The starting design is a 93-residue minibinder that rests three helices and two loops against a largely helical target, a YlbF family regulator from Bacillota. Every structure described here is a computer model, and every effect on binding is predicted from those models rather than measured.

Target sequence: MTQQTNLPSFEKLKEKLATDPIMERYRQLTQKVHQNEKLLALYDEYIKKQKELIKFEHYGKLNAKLQKEAEMKALEDELYDNPLFNEYIQTQIELNELFSTMTHIIQYKVNKHLSE

Starting binder: QPALMATIKEREKAAKAAKNAVVKMQKLKEKFDKSKDKKEQKKLLKQFAKTFKSYNKAQKKNIGSEEGGKIPEKQAEDLANFFGVALEMEKKL

A model of the two together, with the target as the first chain:
């Protein structure tokens, strides 16, 4: 397949990904998220509690683990109540789907060439 | 709600796996370029393609672990570059 080995086609693929509307929206949302001090503080606290939960699991502290999980659930609810955070997470999911599709296409083309 | 965030531990593990996959792909390409045996080169390309799959799986978990849109753009560039390397290796066989 002649298009599979064309280096200008690879550069066009990189350009298409960089200008994709999902990528542009993700860049804009990331800037807004990083300018939102309240949202960043909630996110940082959630990550801190995650690290504590991992330690409680490691040392077998069941009651502390259950209390930390409840605290994390409350923070998740507050994070999901934020429309900016929701859109940011949804856009990450859409990007993951885009990259998964690209990876599948690439893997298929490489494996097809090996079978020939 | 889909899984909100991979845990910090899962993201750190994925980042390490992605770095290891890059190093392995680079070494496989080097061995491929030095090899004069087409049977060995075919085996190396198969290992490269398998490692490329592992790299992409690891990077899928990393999108939310770093700042800004820079990470998605770099991931797209890396994917395109490694895709090009794989096809270059296949074409030489």
């Amino acid at each position: 397949m002649t298009q599979q080995t064309n280096l200008p086609s690879f550069e066009k693929l990189k350009e298409k990904l960089a200008t994709d509307p999902i990528m542009e929206r993700y860049r804009q949302l990331t800037q807004k998220v990083h300018q939102n001090e309240k949202l960043l503080a909630l996110y940082d606290e959630y990550i801190k509690k995650q690290k504590e939960l991992i330690k409680f699991e490691h040392y077998g502290k069941l009651n502390a683990k259950l209390q930390k999980e409840a605290e994390m659930k409350a923070l998740e609810d507050e994070l999901y109540d934020n429309p900016l955070f929701n859109e940011y997470i949804q856009t990450q999911i859409e990007l993951n789907e885009l990259f998964s599709t690209m990876t599948h296409i690439i893997q298929y083309k490489v494996n097809k060439h090996l079978s020939e | 709600q889909p899984a909100l965030m991979a845990t910090i531990k899962e993201r750190e593990k994925a980042a390490k796996a992605a770095k290891n996959a890059v190093v392995k792909m680079q070494k496989l390409k080097e061995k491929f370029d030095k090899s004069k045996d087409k049977k060995e080169q075919k085996k190396l390309l198969k290992q490269f393609a398998k490692t490329f799959k592992s790299y992409n799986k690891a990077q899928k978990k990393n999108i939310g672990s770093e700042e800004g849109g820079k990470i998605p753009e770099k991931q797209a560039e890396d994917l395109a570059n490694f895709f090009g390397v794989a096809l270059e290796m296949e074409k030489k066989l």

The binder's N-terminal loop lies against target Tyr80 and Phe85, and its first helix meets target Ile47, Lys51 and Ile54. Helix 2 follows the target from Asn96 to Leu114, and the next loop passes target Gln92. Helix 3 covers target Phe99 and reaches the target's N-terminal region.

The first variant, Q1V/M5V, changes the N-terminal loop, where Gln1 touches target Tyr80 and Met5 lies against target Tyr43, Tyr46 and Phe85. It comes out level with the start in the prediction and is not kept. Val1 meets target Glu76 and Tyr80, while Val5 only grazes target Tyr46 and Gln50, so a gain may offset a loss.

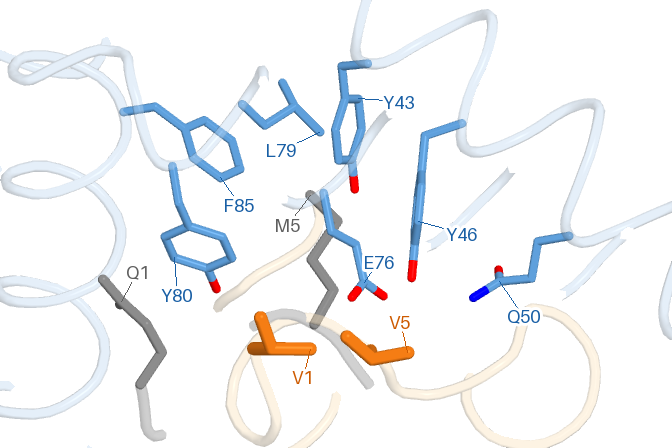
Q1V/M5V near target Tyr46, Tyr80 and Phe85, with old side chains gray, new ones orange and target residues blue. Throughout, dashed lines are the polar contacts of just the one model drawn; the text follows the consensus of the predictions, so the two can differ.

A3F/A49I replaces two alanines with only faint contacts: Ala3 in the loop by target Tyr80, and Ala49 in helix 2 by target Gln107, Val110 and Asn111. The pair comes out ahead in the prediction and becomes the best design so far. Ile49 settles against target Gln107 and Val110, whereas Phe3 still only brushes the tyrosine. Better filling at position 49 is a plausible reason, but neither swap is tested alone.

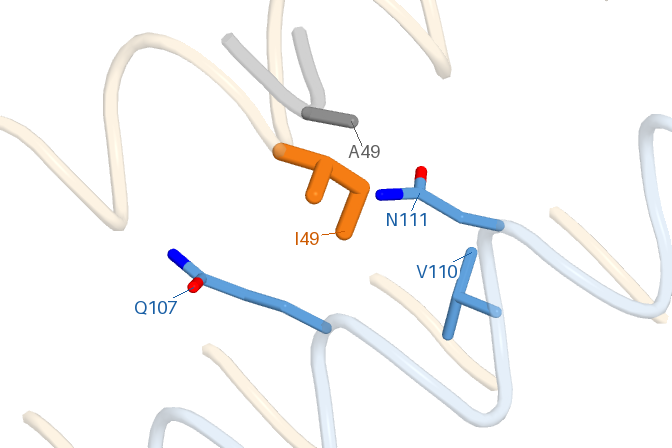
A49I beside target Gln107, Val110 and Asn111.

In helix 3, Q75Y/E90L alters Gln75, which rests on target Phe99, and Glu90, which hydrogen-bonds to target His113. The prediction hardly moves, and both swaps are dropped. Tyr75 keeps the same partner, while Leu90 touches target Val110 and His113, perhaps making up in nonpolar contact for the lost bond.

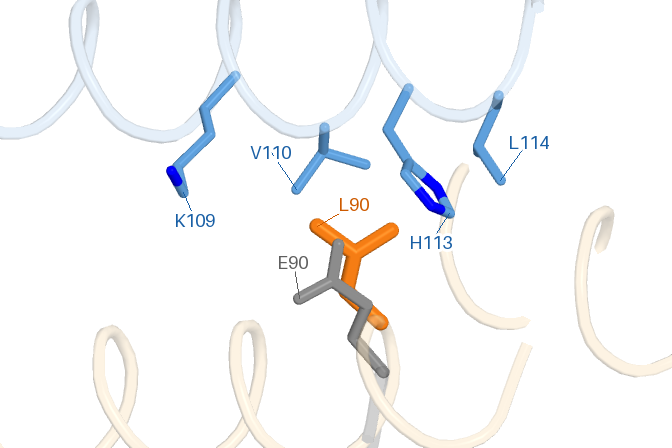
E90L beside target Val110 and His113.

I8V shortens Ile8 in helix 1, which contacts target Gln50 and Lys51 and has a backbone hydrogen bond with the former. The result is a tie, so isoleucine stays. Val8 retains only side-on contact with target Gln50, suggesting that the other interactions add little here.

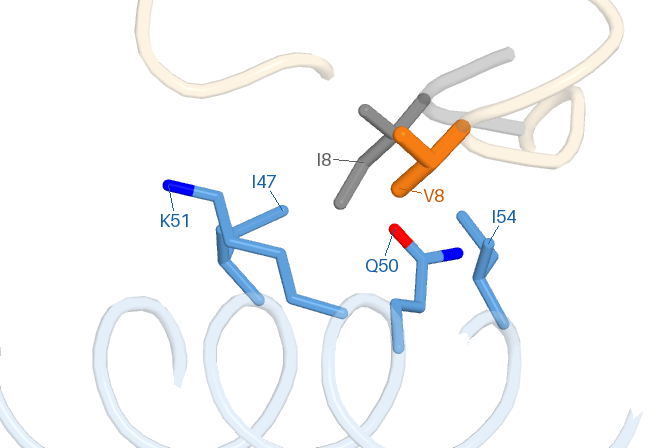
I8V among target Ile47, Gln50, Lys51 and Ile54.

Lys53 in helix 2 leans on target Gln107, and K53Q removes its charge. This variant draws level with the best design so far and is set aside. Gln53 hydrogen-bonds to the same residue, a bond that may do little more than replace one with water.

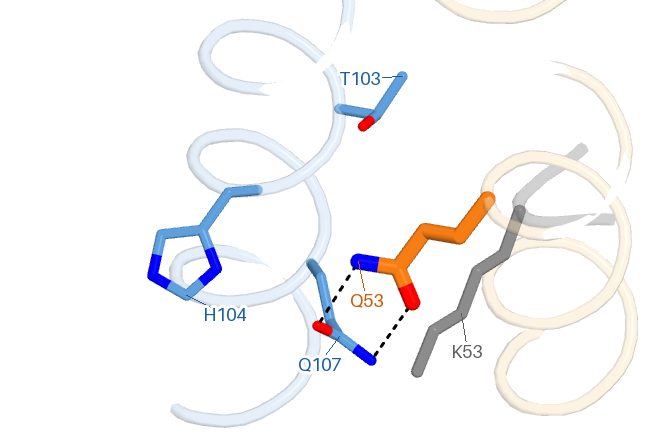
K53Q near target Thr103, His104 and Gln107.

Q1S changes the binder's first residue, which has no stable partner in the best design so far. Predicted binding is much the same, and Gln1 remains. Serine finds no lasting contact either, as might be expected at a loose chain end.

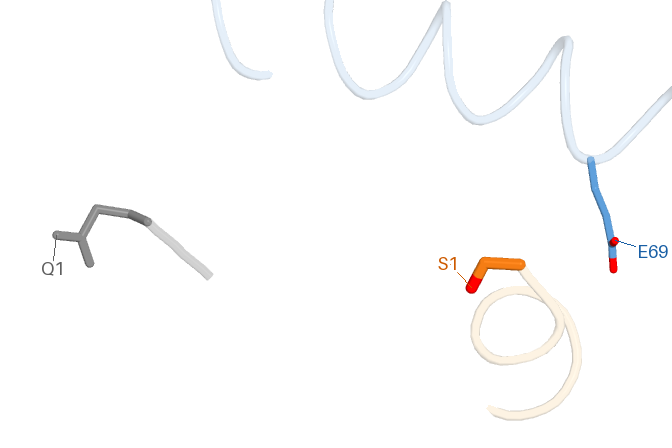
Q1S near target Glu69, with the old binder overlaid on the new pose.

F3H/R11L swaps loop residue Phe3, which skims target Tyr80, and Arg11 of helix 1, which skims target Tyr43 and Ile47. The variant comes out behind in the prediction and is discarded. His3 stays in faint contact with target Tyr80, Leu11 holds no steady contact, and binder Phe83 replaces Leu79 against target Met102. These small changes do not explain the setback or show which swap causes it.

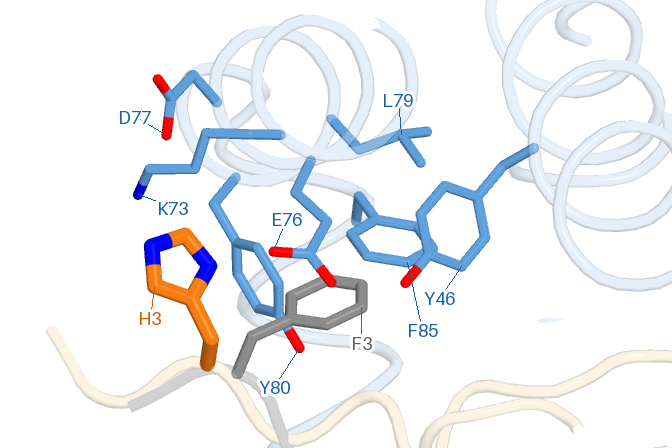
F3H near target Glu76, Tyr80 and Phe85.

A80E puts a charge in helix 3, where Ala80 nestles against target Leu13 and Lys14. It comes out neither ahead nor behind and is not adopted. Glu80 only grazes target Lys14 and Leu17, forming no salt bridge, and the binder shifts its pose, possibly to accommodate the longer side chain.

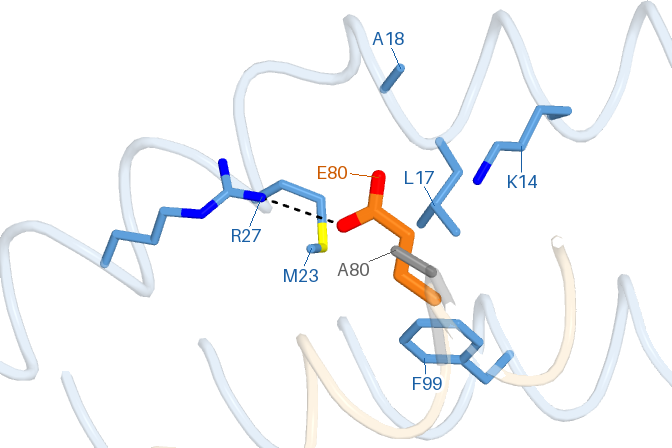
A80E near target Lys14 and Leu17, with the old binder overlaid on the new pose.

A80S adds just a hydroxyl to the same alanine beside target Leu13 and Lys14. Again the prediction is about even, and alanine stays. Ser80 keeps the contact with target Lys14. With both polar replacements tolerated, this position seems to make few demands.

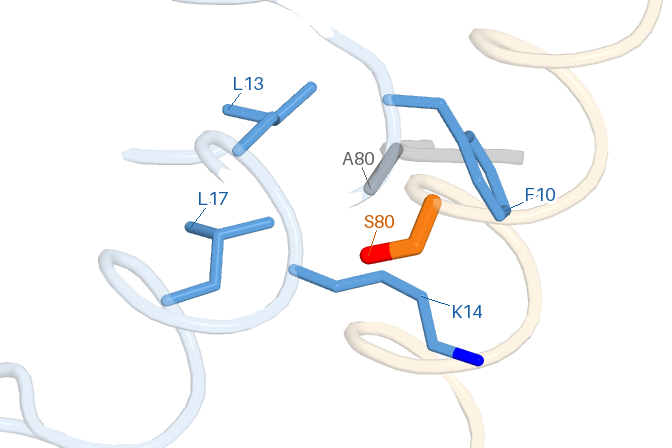
A80S among target Phe10, Leu13, Lys14 and Leu17.

Back in the N-terminal loop, L4M replaces a leucine that scarcely reaches target Ile93. The variant finishes level and is not carried forward. Met4 makes equally light contact with target Glu76 and Tyr80, so probably neither side chain is buried enough to matter.

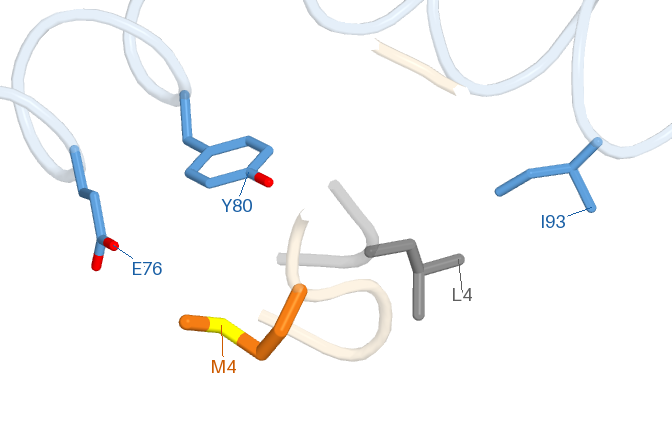
L4M near target Glu76, Tyr80 and Ile93.

E66I lies in the loop between helices 2 and 3, where Glu66 only brushes target Tyr43. This swap comes out far ahead in the prediction and joins the best design so far. Ile66 tucks among target Val33, Leu40, Tyr43 and Phe85, with a backbone hydrogen bond to that tyrosine. Its binder neighbours Ser65 and Glu67 gain hydrogen bonds to target Tyr88 and Tyr43 respectively, while binder Gly64 loses its bond to Tyr43. The likely reason is that this nonpolar patch can bury an isoleucine but offers a carboxylate little in return for shedding water.

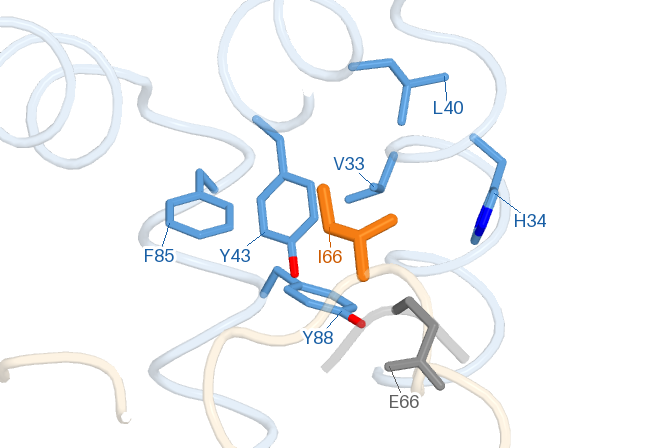
E66I among target Val33, Leu40, Tyr43 and Phe85.

Early in helix 3, P72I replaces a proline that sits against target Tyr26. The prediction puts it behind, so Pro72 is retained. Ile72 touches more of the target, adding Gln92, Leu95 and Phe99, but elsewhere binder Met5, Ile8 and Arg11 lose interactions with target Phe85, Gln50 and Tyr43 respectively. The extra bulk may unsettle the binder's seating, at a cost that outweighs the local gain.

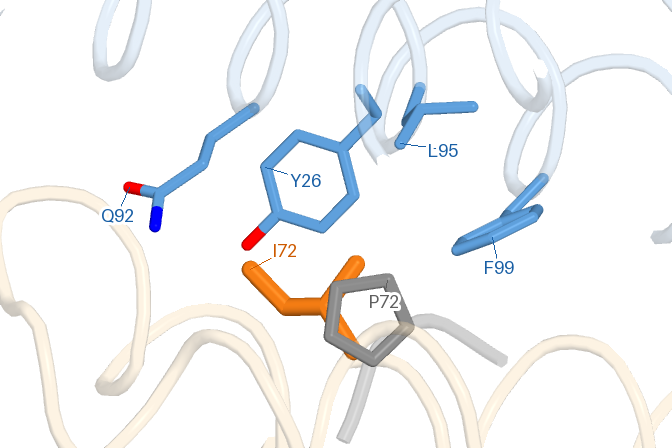
P72I beside target Tyr26, Gln92, Leu95 and Phe99.

I63M changes loop residue Ile63, which lies across target Gln92, Ile93 and Asn96. It too comes out behind and is dropped. Met63 misses target Ile93, and the hydrogen bond from binder Arg11 to target Tyr43 disappears along with some helix 2 contacts. Branched isoleucine may brace this loop better than flexible methionine does.

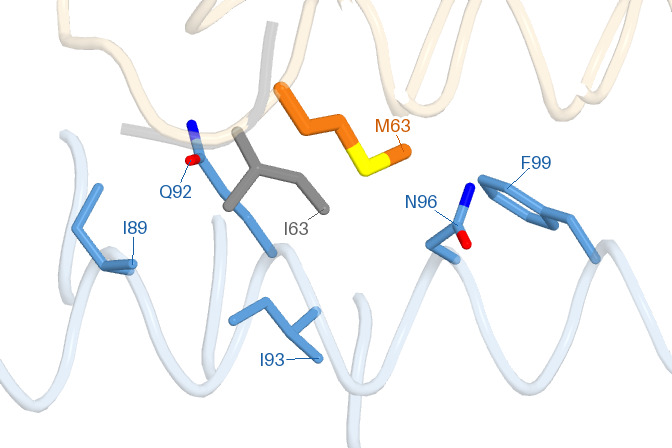
I63M beside target Gln92, Ile93 and Asn96.

In helix 2, F52I removes an aromatic ring that presses on target Thr103 and Ile106. The variant comes out ahead in the prediction, making it the best design so far. Ile52 touches only target Thr103, but binder Phe83 now reaches that threonine too, and binder Lys9 and Leu93 meet target Ile54 and Leu114 respectively. Although a few other contacts are lost, the smaller side chain may let the helices settle more comfortably on the target.

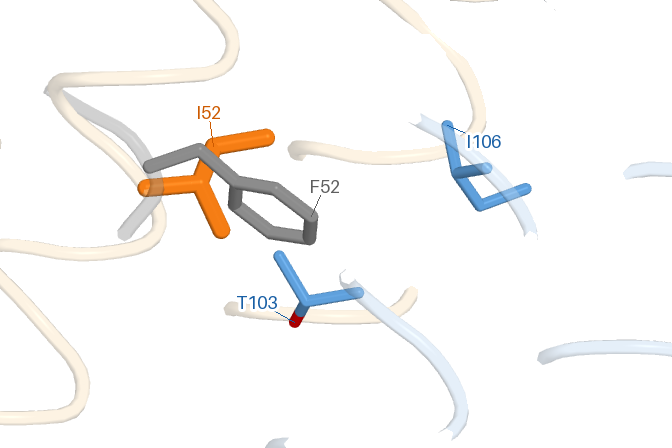
F52I beside target Thr103 and Ile106.

E90L is now tried alone, replacing the helix 3 glutamate that touches target Val110 and hydrogen-bonds to target His113. No clear difference emerges, and Glu90 stays. Leu90 keeps both partners and adds target Leu7 and Leu114, but cannot make the bond. As in the earlier pair, nonpolar contact and hydrogen bonding appear to trade evenly.

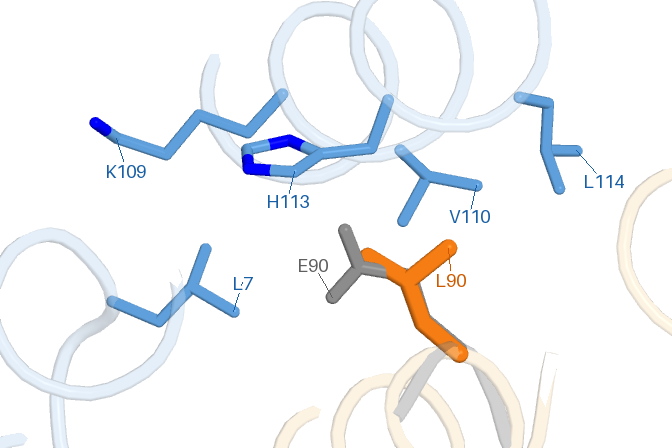
E90L among target Leu7, Val110, His113 and Leu114.

K60E reverses the charge of Lys60, a helix 2 residue resting on target Asn96. The two designs are level in the prediction, so lysine is kept. Glu60 meets the same neutral side chain, which suggests that the sign of the charge matters little here.

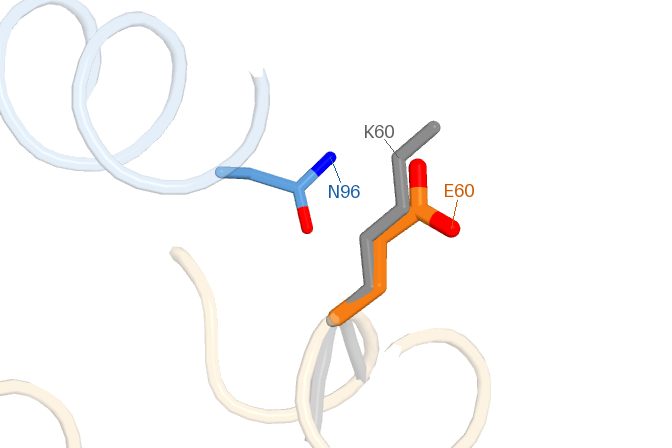
K60E beside target Asn96.

E73Q neutralizes Glu73 in helix 3, which contacts target Met23 and forms a salt bridge with target Arg27. Predicted binding holds steady, and the swap is not taken up. Gln73 hydrogen-bonds to the arginine, which may be enough to stand in for the charge pair.

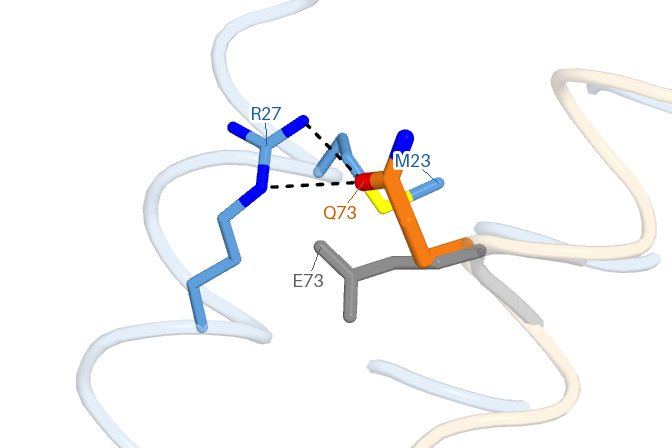
E73Q beside target Met23 and Arg27.

At the binder's C-terminus, L93F enlarges a leucine that lies against target Leu114. It ties with the best design so far, and leucine remains. Phe93 has the same partner, so the ring probably finds little more surface to cover.

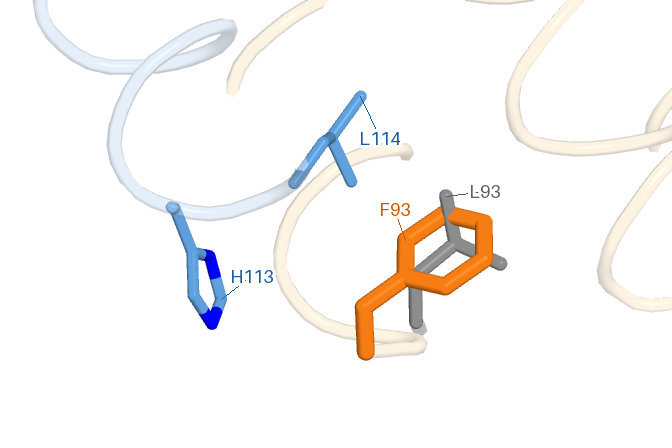
L93F near target His113 and Leu114.

The best design overall carries A3F/A49I/F52I/E66I. It comes out far ahead of the start in the prediction, and its interface is modelled with confidence.

Final binder: QPFLMATIKEREKAAKAAKNAVVKMQKLKEKFDKSKDKKEQKKLLKQFIKTIKSYNKAQKKNIGSIEGGKIPEKQAEDLANFFGVALEMEKKL

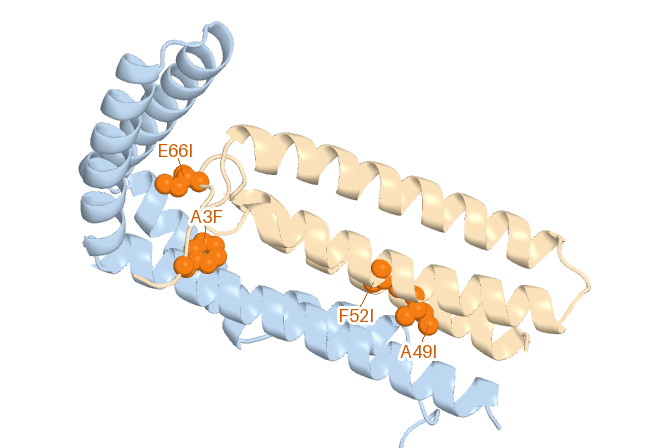
The final complex, with the target pale blue, the binder pale orange and side chains that differ from the start as orange spheres.

The predictions favor, above all, a hydrophobic side chain such as isoleucine at binder position 66, filling the patch formed by target Val33, Leu40, Tyr43 and Phe85. Along the target helix from Thr103 to Val110, they prefer isoleucine to phenylalanine at binder position 52. They also favor binder Ile49 on that helix together with Phe3, which in the final model lies against target Ile89 and Ile93, though these two are supported only as a pair. Binder Met5 and Phe83 also make broad nonpolar contacts, but their necessity is not established.

The swaps to avoid are methionine for binder Ile63, isoleucine for Pro72, and the F3H/R11L combination. Binder positions 1, 4, 8, 53, 60, 73, 80, 90 and 93 accept the replacements tried with little predicted effect. Extra contacts alone are a poor guide on this target: the predictions favor nonpolar side chains sized to fit their patch while leaving the rest of the interface well seated.